The surface of the alpha/beta hydrolase covered by this nanobody was built from several loops and an adjoining helix. It included a serine-bearing loop, a stretch rich in hydrophobic and aromatic side chains, and polar residues along the helix. All structures and binding outcomes described here were computed, and none was measured.

Target sequence: MDVILVPGFWLDGSSWSDVTPPLVDAGHTVHTPTLRGLESTDADRRQIGLADHVQQIIELVDALDGPIVLVGHSGGGAVVHSVADRRPTRIRRVVYVDSGPQPDGVPVNSSLAGDETGVPLPPWSEFDETDLRDLTDDQLQRFREHAVPTPWGAANDGPRLVDDRRFDVPITIVGTTFTRAEMEQAIAAGVPYFAEVPRIRDVTVVELPTGHWPQFTRPVELGRILVDELAR

Starting nanobody, 116 residues: EVQLVESGGGLVQAGGSLRLFCAASGFTISNYYMAWLRQAPGKRREWVALIDSNGNALYADSVKDRFTISRDNAKNTVSLQMNSLKPEDTAIYFCARSTRFVLDLWGQGTQVTVSS

In silico complex, binder last:
């Protein structure tokens, strides 16, 4: 099966490299695209928005035959949810890795510092301890060495969602910084981030307790979860 | 140690106004989303308003255009201005700290009662 792994902010497709082996071993064709503007620190990213990242993944989907599984980490969740909105009959399942289906019109993350030249990786002191859980000093250093500023529009735009058939696409939410119980409490209270979830007909929640980047802290376990969810 | 304390609740007539305050101690609100929720008698706790670290606000449809959430990072406080109050706004109002995803710290709440 074709599987497209979409990274979050500051990361390129290589961020998945420790996660992909079990998917390849299970016989899947794994795609790890680098989103436009995240190719290098020298890339021009001034005019790139969320819609451009969505269109990039749509073009990859349209170039493939058969059903596709999308996987989005963090900010990549907004991208993959928007692709499912635009190609609902092509997508077999969407997996959100410490992420969720971004609500219509709500900016992906408007709290991050930056400008039209990009949203750089903040100092580690600006992250919550729960985000950084299980990252070693060596991993933090390597992360910062490879990090690329995210295009401003990728963080500050909200998705445009137009096709209610997106709710027919099964999803899996892999919670690392939050538990199933915390997510259920947020939904019951009407907290906006998960507002799409009650409308989705088929929702699976998997817990993998670690920090915000399980592709670095728990890559083997994450890869096994992805194999299992692809087999549903 | 780490806590949120609400104040400003009380009894008010329908059509009136009230301002709630939330003081944070033991942490700095600067990097967090902050929220107000409410729980009416016999009902589930429901979200009312959310404000991100830059001051961008979202509101539940039932309170949009009547309520305004604000933050003061220098004073480490959040407030909720409630105008044009209705009897159905009667509830215990809670201040909460939020991640992007979930609520992880709650105050004890303050009672707001709106008489007809």
């Amino acid at each position: 099966m074709d599987v497209i792994l979409v990274p979050g902010f500051w990361l390129d497709g290589s961020s998945w490299s420790d996660v992909t082996p079990p998917l390849v071993d299970a016989g899947h064709t794994v795609h790890t695209p680098t989103l436009r503007g995240l190719e290098s620190t020298d890339a021009d990213r001034r005019q790139i928005g969320l819609a451009d990242h969505v269109q990039q993944i749509i073009e990859l989907v349209d170039a493939l035959d058969g059903p596709i599984v999308l996987v989005g980490h963090s900010g990549g969740g907004a991208v993959v949810h928007s692709v499912a909105d635009r190609r609902p009959t092509r997508i077999r399942r969407v997996v959100y890795v410490d992420s969720g289906p971004q609500p219509d019109g709500v900016p992906v993350n408007s709290s991050l510092a930056g400008d039209e030249t990009g949203v750089p990786l903040p100092p580690w002191s600006e992250f919550d301890e729960t985000d950084l859980r299980d990252l070693t000093d060596d991993q933090l250093q390597r992360f910062r060495e490879h990090a690329v500023p995210t295009p401003w529009g990728a963080a500050n735009d909200g998705p445009r969602l137009v096709d209610d058939r997106r709710f027919d696409v099964p999803i899996t939410i892999v919670g690392t910084t939050f538990t199933r119980a915390e997510m259920e409490q947020a939904i019951a209270a009407g907290v906006p981030y998960f507002a799409e979830v009650p409308r989705i007909r088929d929702v699976t929640v998997v817990e993998l307790p670690t920090g915000h980047w399980p592709q670095f802290t728990r890559p083997v376990e994450l890869g096994r979860i992805l194999v299992d969810e692809l087999a549903r | 140690e780490v806590q949120l304390v609400e104040s400003g609740g009380g009894l008010v007539q329908a059509g009136g106004s009230l301002r709630l305050f939330c003081a944070a101690s033991g942490f700095t609100i600067s990097n967090y989303y902050m929220a107000w929720l409410r729980q009416a008698p016999g009902k589930r706790r429901e979200w009312v308003a959310l404000i991100d670290s830059n001051g961008n606000a979202l509101y539940a449809d039932s309170v949009k255009d009547r309520f305004t959430i604000s933050r003061d990072n220098a004073k480490n406080t959040v407030s909720l201005q409630m105008n044009s109050l209705k009897p159905e706004d009667t509830a215990i109002y809670f201040c909460a700290r939020s991640t992007r995803f979930v609520l992880d710290l709650w105050g004890q709440g303050t009672q707001v009662t709106v008489s007809s």

Residues are numbered sequentially along each chain, without an antibody numbering scheme. In the starting model, binder framework residue Trp47 made a backbone-to-backbone hydrogen bond with target Ala189 and lay against Gly190, Val191 and Pro192, while framework Trp106 rested on target Gln185. In CDR2, Asp52, Asn54 and Asn56 hydrogen-bonded to target Ser110, and Leu50 and Leu58 covered target Pro192. In CDR3, Phe101 sat among target Asp98, Ser99, Phe178, Tyr193 and Phe194, Val102 met target Phe178 and Glu182, and Leu103 met target Val191. This design was the initial running best.

When introduced into this binder, L50I+R100I impaired predicted binding to the target. In CDR2, Leu50 had packed against target Pro192, which the differently branched isoleucine only grazed. In CDR3, Arg100 had brushed target Asn109, Tyr193 and His212, and Ile100 settled against Tyr193. That hydrophobic contact apparently did not make up for looser packing at 50, the loss of the positive charge, or both.

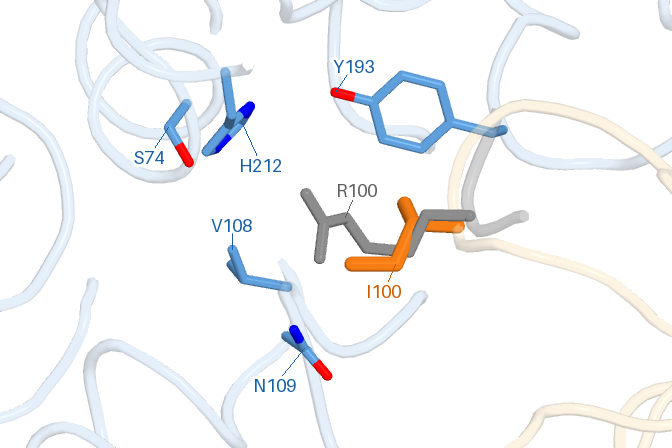
R100I near target Asn109, Tyr193 and His212, with the old side chain in gray, the new one in orange and target residues in blue. Each close-up shows one of several predicted models, with close polar atoms joined by dashes; the text goes by what most predictions agree on, which may be fewer bonds.

By the model's reckoning, the L58Y+V102R mutant was a far weaker binder than the running best. Binder Leu58 had lain on target Pro192, and Val102 against target Phe178 and Glu182. The mutant could not be placed on the target with confidence, so its contacts were unknown. Both edits put larger, more polar side chains into existing packing sites, and crowding at either was a possible cause.

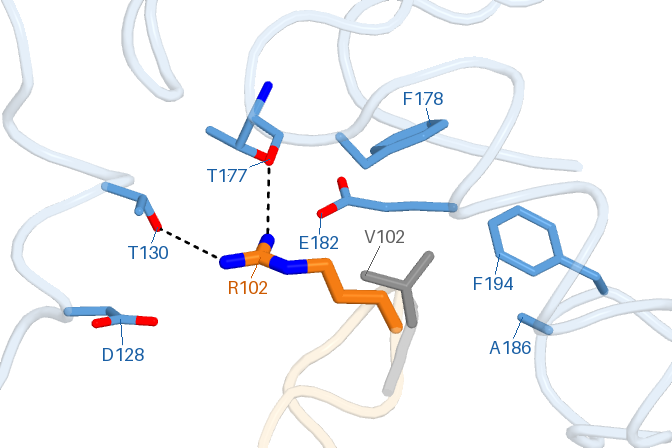
V102R with target Phe178, Glu182, Ala186 and Phe194.

The interface after Y33D+S53A+F101K was plausibly as stable as before in the model, and the running best was unchanged. Tyr33 in CDR1 had only skimmed target Asn109 and Ser111, and aspartate there made no lasting contact. Ala53 in CDR2 grazed target Ser111 much as the serine had. Lys101 lost target Ser99 but kept Asp98, Phe178, Tyr193 and Phe194. Its long aliphatic stem may have stood in for the phenyl ring, with the charge tolerated near Asp98.

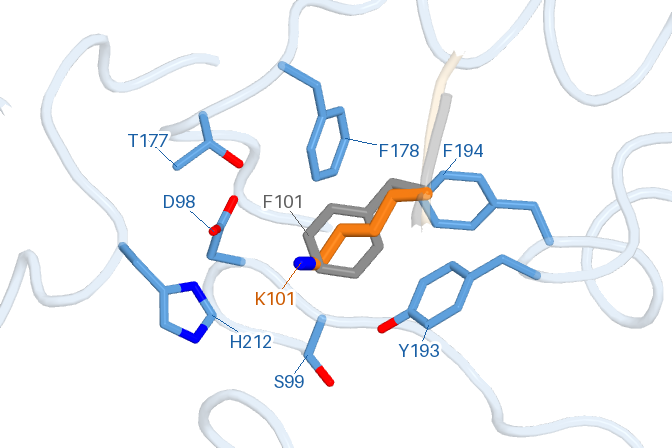
F101K among target Asp98, Phe178, Tyr193 and Phe194.

On its own, R100D impaired predicted binding. Binder Arg100 had lightly touched target Asn109, Tyr193 and His212, and the shorter aspartate grazed only Asn109 and Tyr193. So small a change in contacts explained little. Charge offered a likelier reason, since the edit reversed it in a loop that already lay against target Asp98.

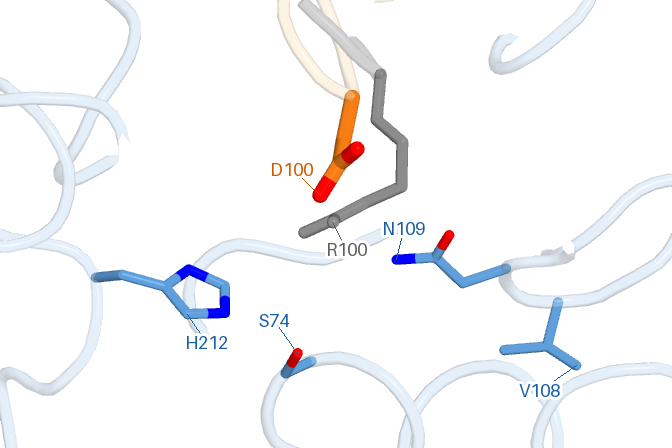
R100D near target Val108, Asn109 and His212.

The N31K+N54E+N56F mutant was computed to be a weaker binder than the running best. In CDR1, Asn31 had grazed target Glu126, and lysine brushed the stretch from Ser125 to Asp128 without forming a salt bridge. In CDR2, Glu54 still lay against target Ser111 but lacked the asparagine's hydrogen bond to the Ser110 backbone. Phe56 traded its predecessor's hydrogen bond to Ser110 for packing on target Pro107. The lost polar contacts were a likely cost, though the three edits could not be separated.

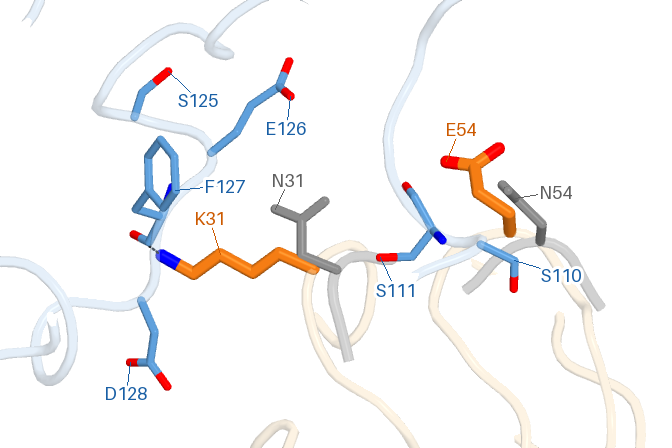
N31K and N54E with target Ser110, Ser111 and the stretch from Ser125 to Asp128.

The modelled interface after Y32R was plausibly more stable, and this mutant became the running best. Tyr32 in CDR1 had made only glancing contact with target Asp128, whereas arginine formed a salt bridge with it. As the edit came alone, the gain belonged to this position. A long, positively charged side chain evidently suited the acidic stretch around Asp128.

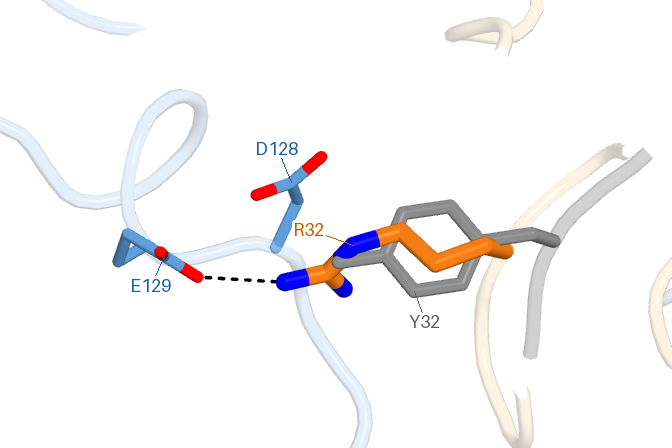
Y32R beside target Asp128 and Glu129.

Added to that design, N31F+Y33N improved predicted binding, and both edits were carried forward. Binder Asn31 had skimmed target Ser125 and Glu126, while phenylalanine packed against Glu126, a helical residue whose methylene groups can support a ring. Asn33 gave up the tyrosine's faint contacts with target Asn109 and Ser111 and made no steady ones of its own. Elsewhere, binder Arg32 gained packing against target Asp128, and Phe101 against target His212. The new ring was a plausible contributor, but this pair alone could not apportion the credit.

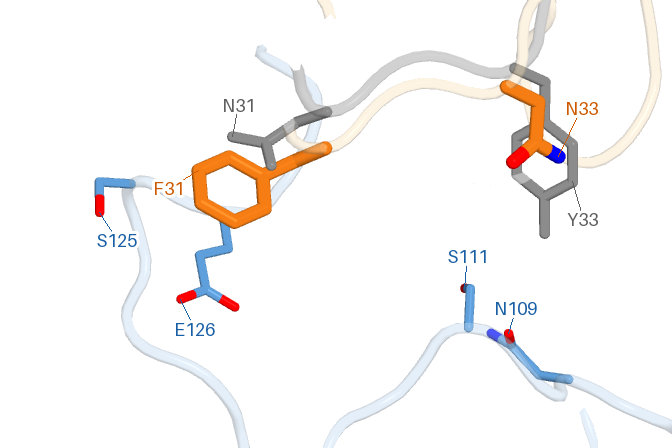
N31F and Y33N with target Asn109, Ser111, Ser125 and Glu126.

By the model's reckoning, the S53L mutant bound more weakly than the running best. Ser53 in CDR2 had scarcely reached target Ser111, and leucine packed against it. However, the neighboring binder residues Asp52 and Asn54 lost their own packing on Ser111, and Phe101 lost target His212. The bulkier side chain probably nudged CDR2 away from the serine loop, a reading consistent with the small alanine having been tolerated here among other edits.

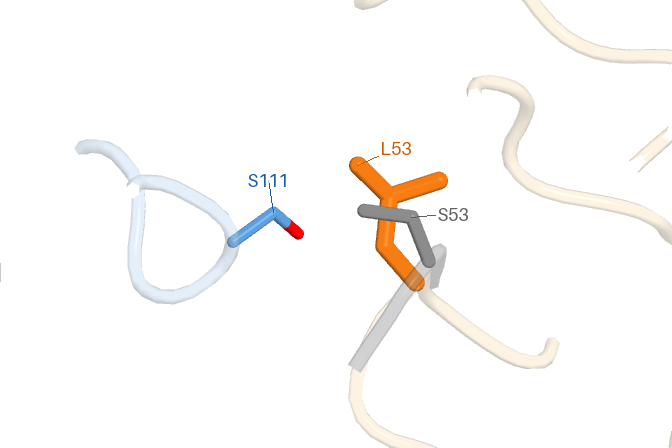
S53L beside target Ser111.

After T99H+L103F, the predicted interface was about as stable as before, and neither edit was kept. In CDR3, Thr99 had only brushed target Asp128. Histidine hydrogen-bonded to target Asp128, Asp131 and Thr177 and also packed against Thr130, while Phe103 lay on target Val191 as the leucine had. Binder Arg44, Trp47 and Val102 gained contacts with target Ala188, Ala189 and Phe194, respectively. Against that, binder Phe101 came away from target Asp98, Ser99 and Phe178, so the gains may have been offset by a poorer seat for this ring.

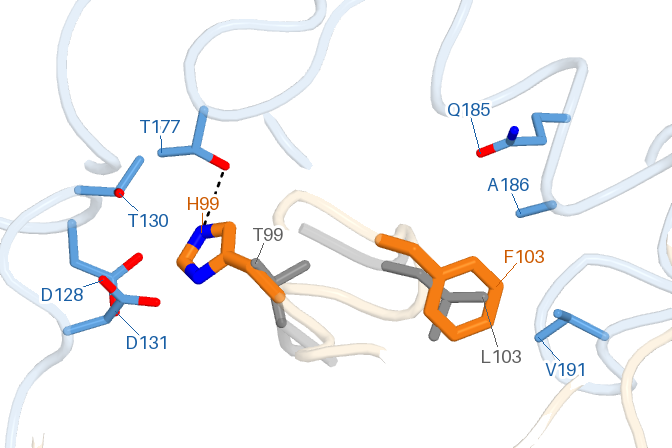
T99H and L103F with target Asp128, Thr130, Asp131, Thr177 and Val191.

When introduced into the running best, F31G impaired predicted binding. Binder Phe31 had rested on target Glu126, and glycine, having no side chain, held no steady contact. This single edit supported a real role for the ring in the model, although glycine might also have made CDR1 more flexible.

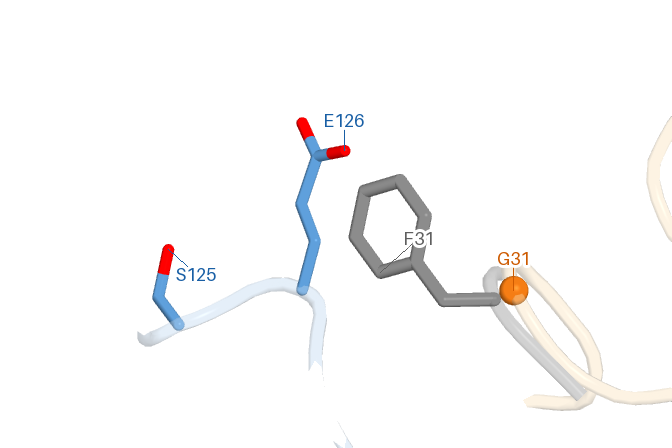
F31G near target Ser125 and Glu126.

The N54Q+N56A+F101V mutant was predicted to be a weaker binder than the running best. Binder Asn54 had hydrogen-bonded to the backbone of target Ser110 and Ser111, and the longer glutamine kept only its hold on Ser111. Ala56 could not replace the asparagine's hydrogen bond to Ser110. Val101 still met target Phe178, Tyr193 and Phe194 but fell short of Asp98, Ser99 and His212. Binder Arg100 gained a hydrogen bond to the backbone of target Asp98, which apparently did not compensate for the losses in the two loops.

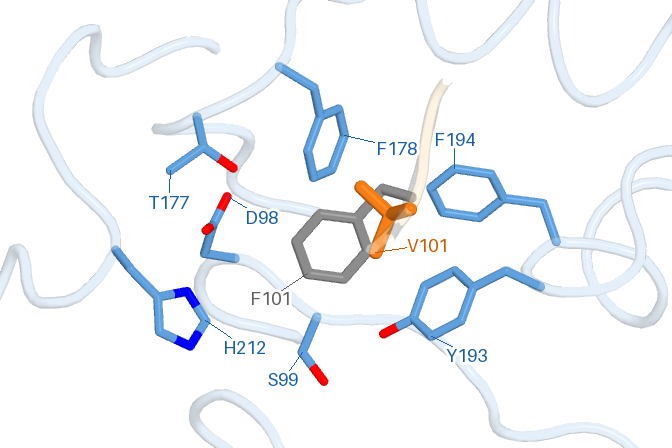
F101V among target Asp98, Ser99, Phe178, Tyr193, Phe194 and His212.

With S98M+T99N+D104T, the computed interface was plausibly more stable, and this mutant became the running best. All three edits lay in CDR3. Binder Ser98 had made no steady contact, whereas methionine reached target Tyr193, whose ring suits a flexible, sulfur-bearing side chain. Asn99 replaced the threonine's light touch on target Asp128 with packing there and hydrogen bonds to the helical Thr130 and Asp131. Position 104 had no lasting contact before or after, though the edit removed a negative charge.

The effects spread beyond the edited sites. Binder Leu50 packed on target Pro192 and Tyr193, and Ser53 gained a hydrogen bond to the backbone of target Ser111. Binder Phe101 gave up target Asp98 and His212, and Leu103 loosened from target Val191. No edit in this group was tested alone, so the improvement belonged to the set.

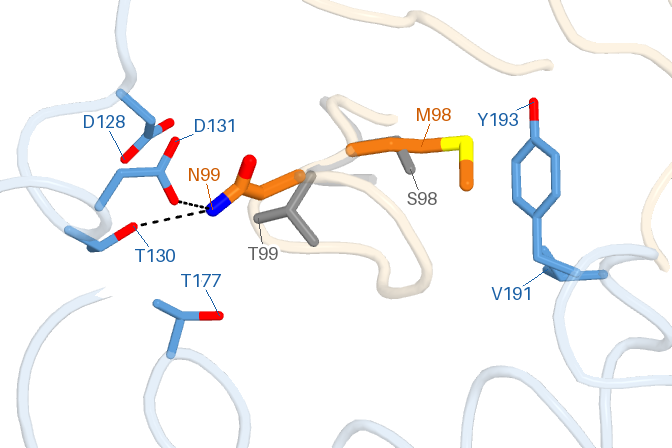
T99N and S98M with target Asp128, Thr130, Asp131 and Tyr193.

Introduced into this design, L50W+R100E greatly impaired predicted binding. In the running best, binder Arg100 now formed salt bridges with target Asp98 and Asp131 and hydrogen bonds with Thr177 and His212. Glutamate lost all of these and merely grazed target Val108 and Tyr193, as would be expected if the aspartates repelled it. Trp50, perhaps too large for the site, kept none of the leucine's packing on target Pro192 and Tyr193. Binder Trp47, Asn54 and Met98 also lost contacts, while Leu58 and Phe101 gained some. The charge reversal echoed R100D, but the tryptophan could have shared the blame.

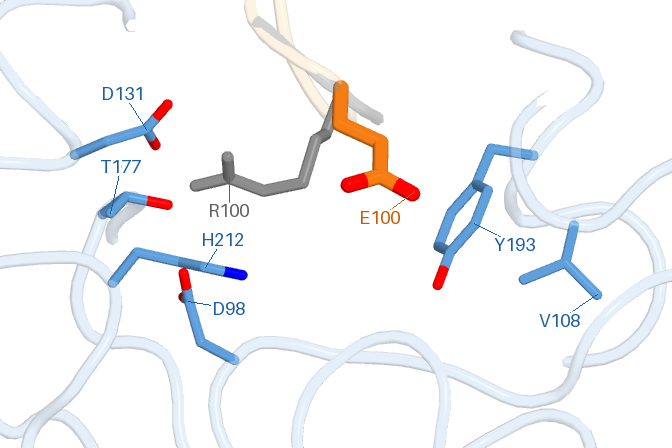
R100E with target Asp98, Asp131, Thr177 and His212.

By the model's reckoning, the F31N+F101G mutant was a weaker binder than the running best. The restored binder Asn31 still packed on target Glu126 and added a hydrogen bond to its backbone. Gly101 lost the ring's packing against target Ser99, Phe178, Tyr193 and Phe194, leaving only faint contacts nearby. Binder Arg32 also lost its salt bridge to target Asp128 and Leu50 left target Tyr193, although Arg44 gained target Ala188. The emptied aromatic site was a likely cause, but a contribution from position 31 could not be excluded.

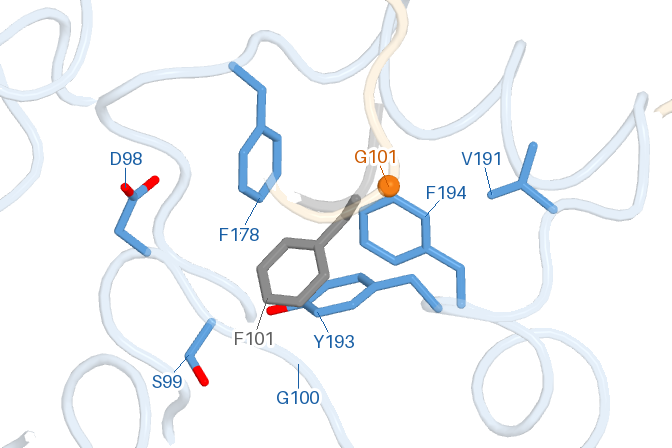
F101G among target Ser99, Phe178, Val191, Tyr193 and Phe194.

The modelled interface after R100P+F101L+L103G was plausibly much less stable. Binder Pro100 had none of the arginine's salt bridges or hydrogen bonds, only brushed target Asn109 and Tyr193, and may have constrained the CDR3 backbone. Leu101 retained target Ser99, Phe178 and Phe194 but lost Tyr193, and Gly103 gave up light contacts with target Gln185 and Val191. Binder Arg97 gained a salt bridge to target Asp128, while Arg32 exchanged packing there for a hydrogen bond to the Glu126 backbone. Binder Leu50 and Asp52 lost packing on target Pro192 and Ser111, respectively. Removing Arg100 was the clearest suspect, though it was not isolated here.

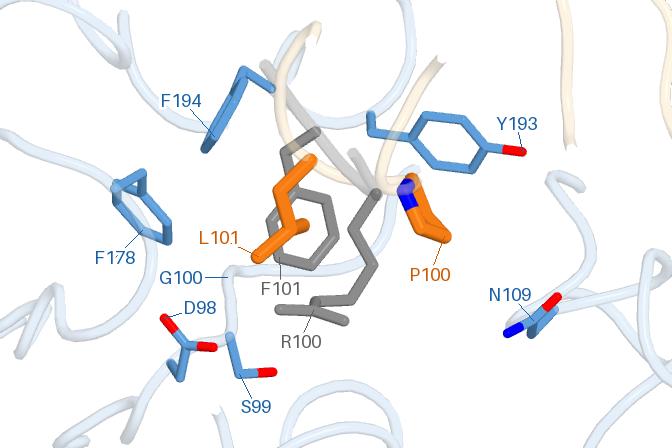
F101L and R100P with target Asp98, Ser99, Asn109, Phe178, Tyr193 and Phe194.

The best design overall carried N31F+Y32R+Y33N+S98M+T99N+D104T. It was predicted to bind far better than the starting nanobody, and its interface was modelled with confidence.

Final sequence: EVQLVESGGGLVQAGGSLRLFCAASGFTISFRNMAWLRQAPGKRREWVALIDSNGNALYADSVKDRFTISRDNAKNTVSLQMNSLKPEDTAIYFCARMNRFVLTLWGQGTQVTVSS

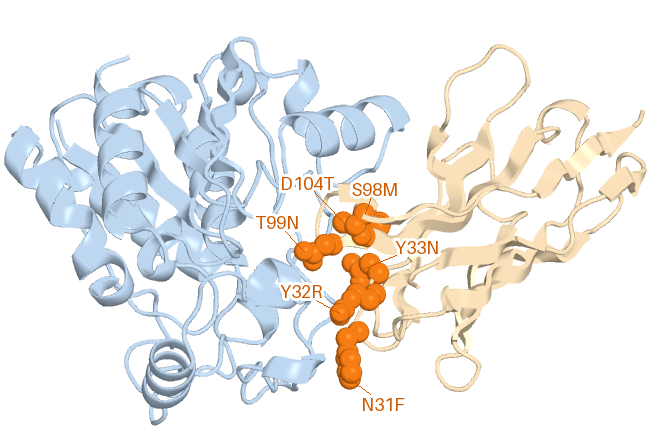
The whole final complex, with the target in pale blue, the binder in pale orange and the side chains that differ from the start as orange spheres.

For this target, the predictions favored positive charge and hydrogen bonding toward its aspartates. Binder Arg32 paired with target Asp128, Arg100 with target Asp98 and Asp131, and Asn99 bonded to target Thr130 and Asp131. They also favored a substantial side chain at binder position 101 against target Phe178, Tyr193 and Phe194, with phenylalanine retained and lysine tolerated in one combination. Around these, the preferred design had Phe31 on target Glu126, Met98 on Tyr193, Leu50 on Pro192 and Tyr193, and a compact Val102 on Phe178 and Glu182. Short polar side chains at binder positions 52, 53, 54 and 56 held target Ser110 and Ser111, while framework Trp47 and Trp106, never varied, covered the helix end and the loop beyond it.

The clearest things to avoid, each tested singly, were an aspartate at binder position 100, a bulky leucine at 53 and glycine at 31. Every mutant that replaced Arg100 was predicted to bind worse. From combined edits alone, the predictions also argued against shrinking position 101, replacing Leu50 or the asparagines at 54 and 56, and enlarging 58 and 102 together.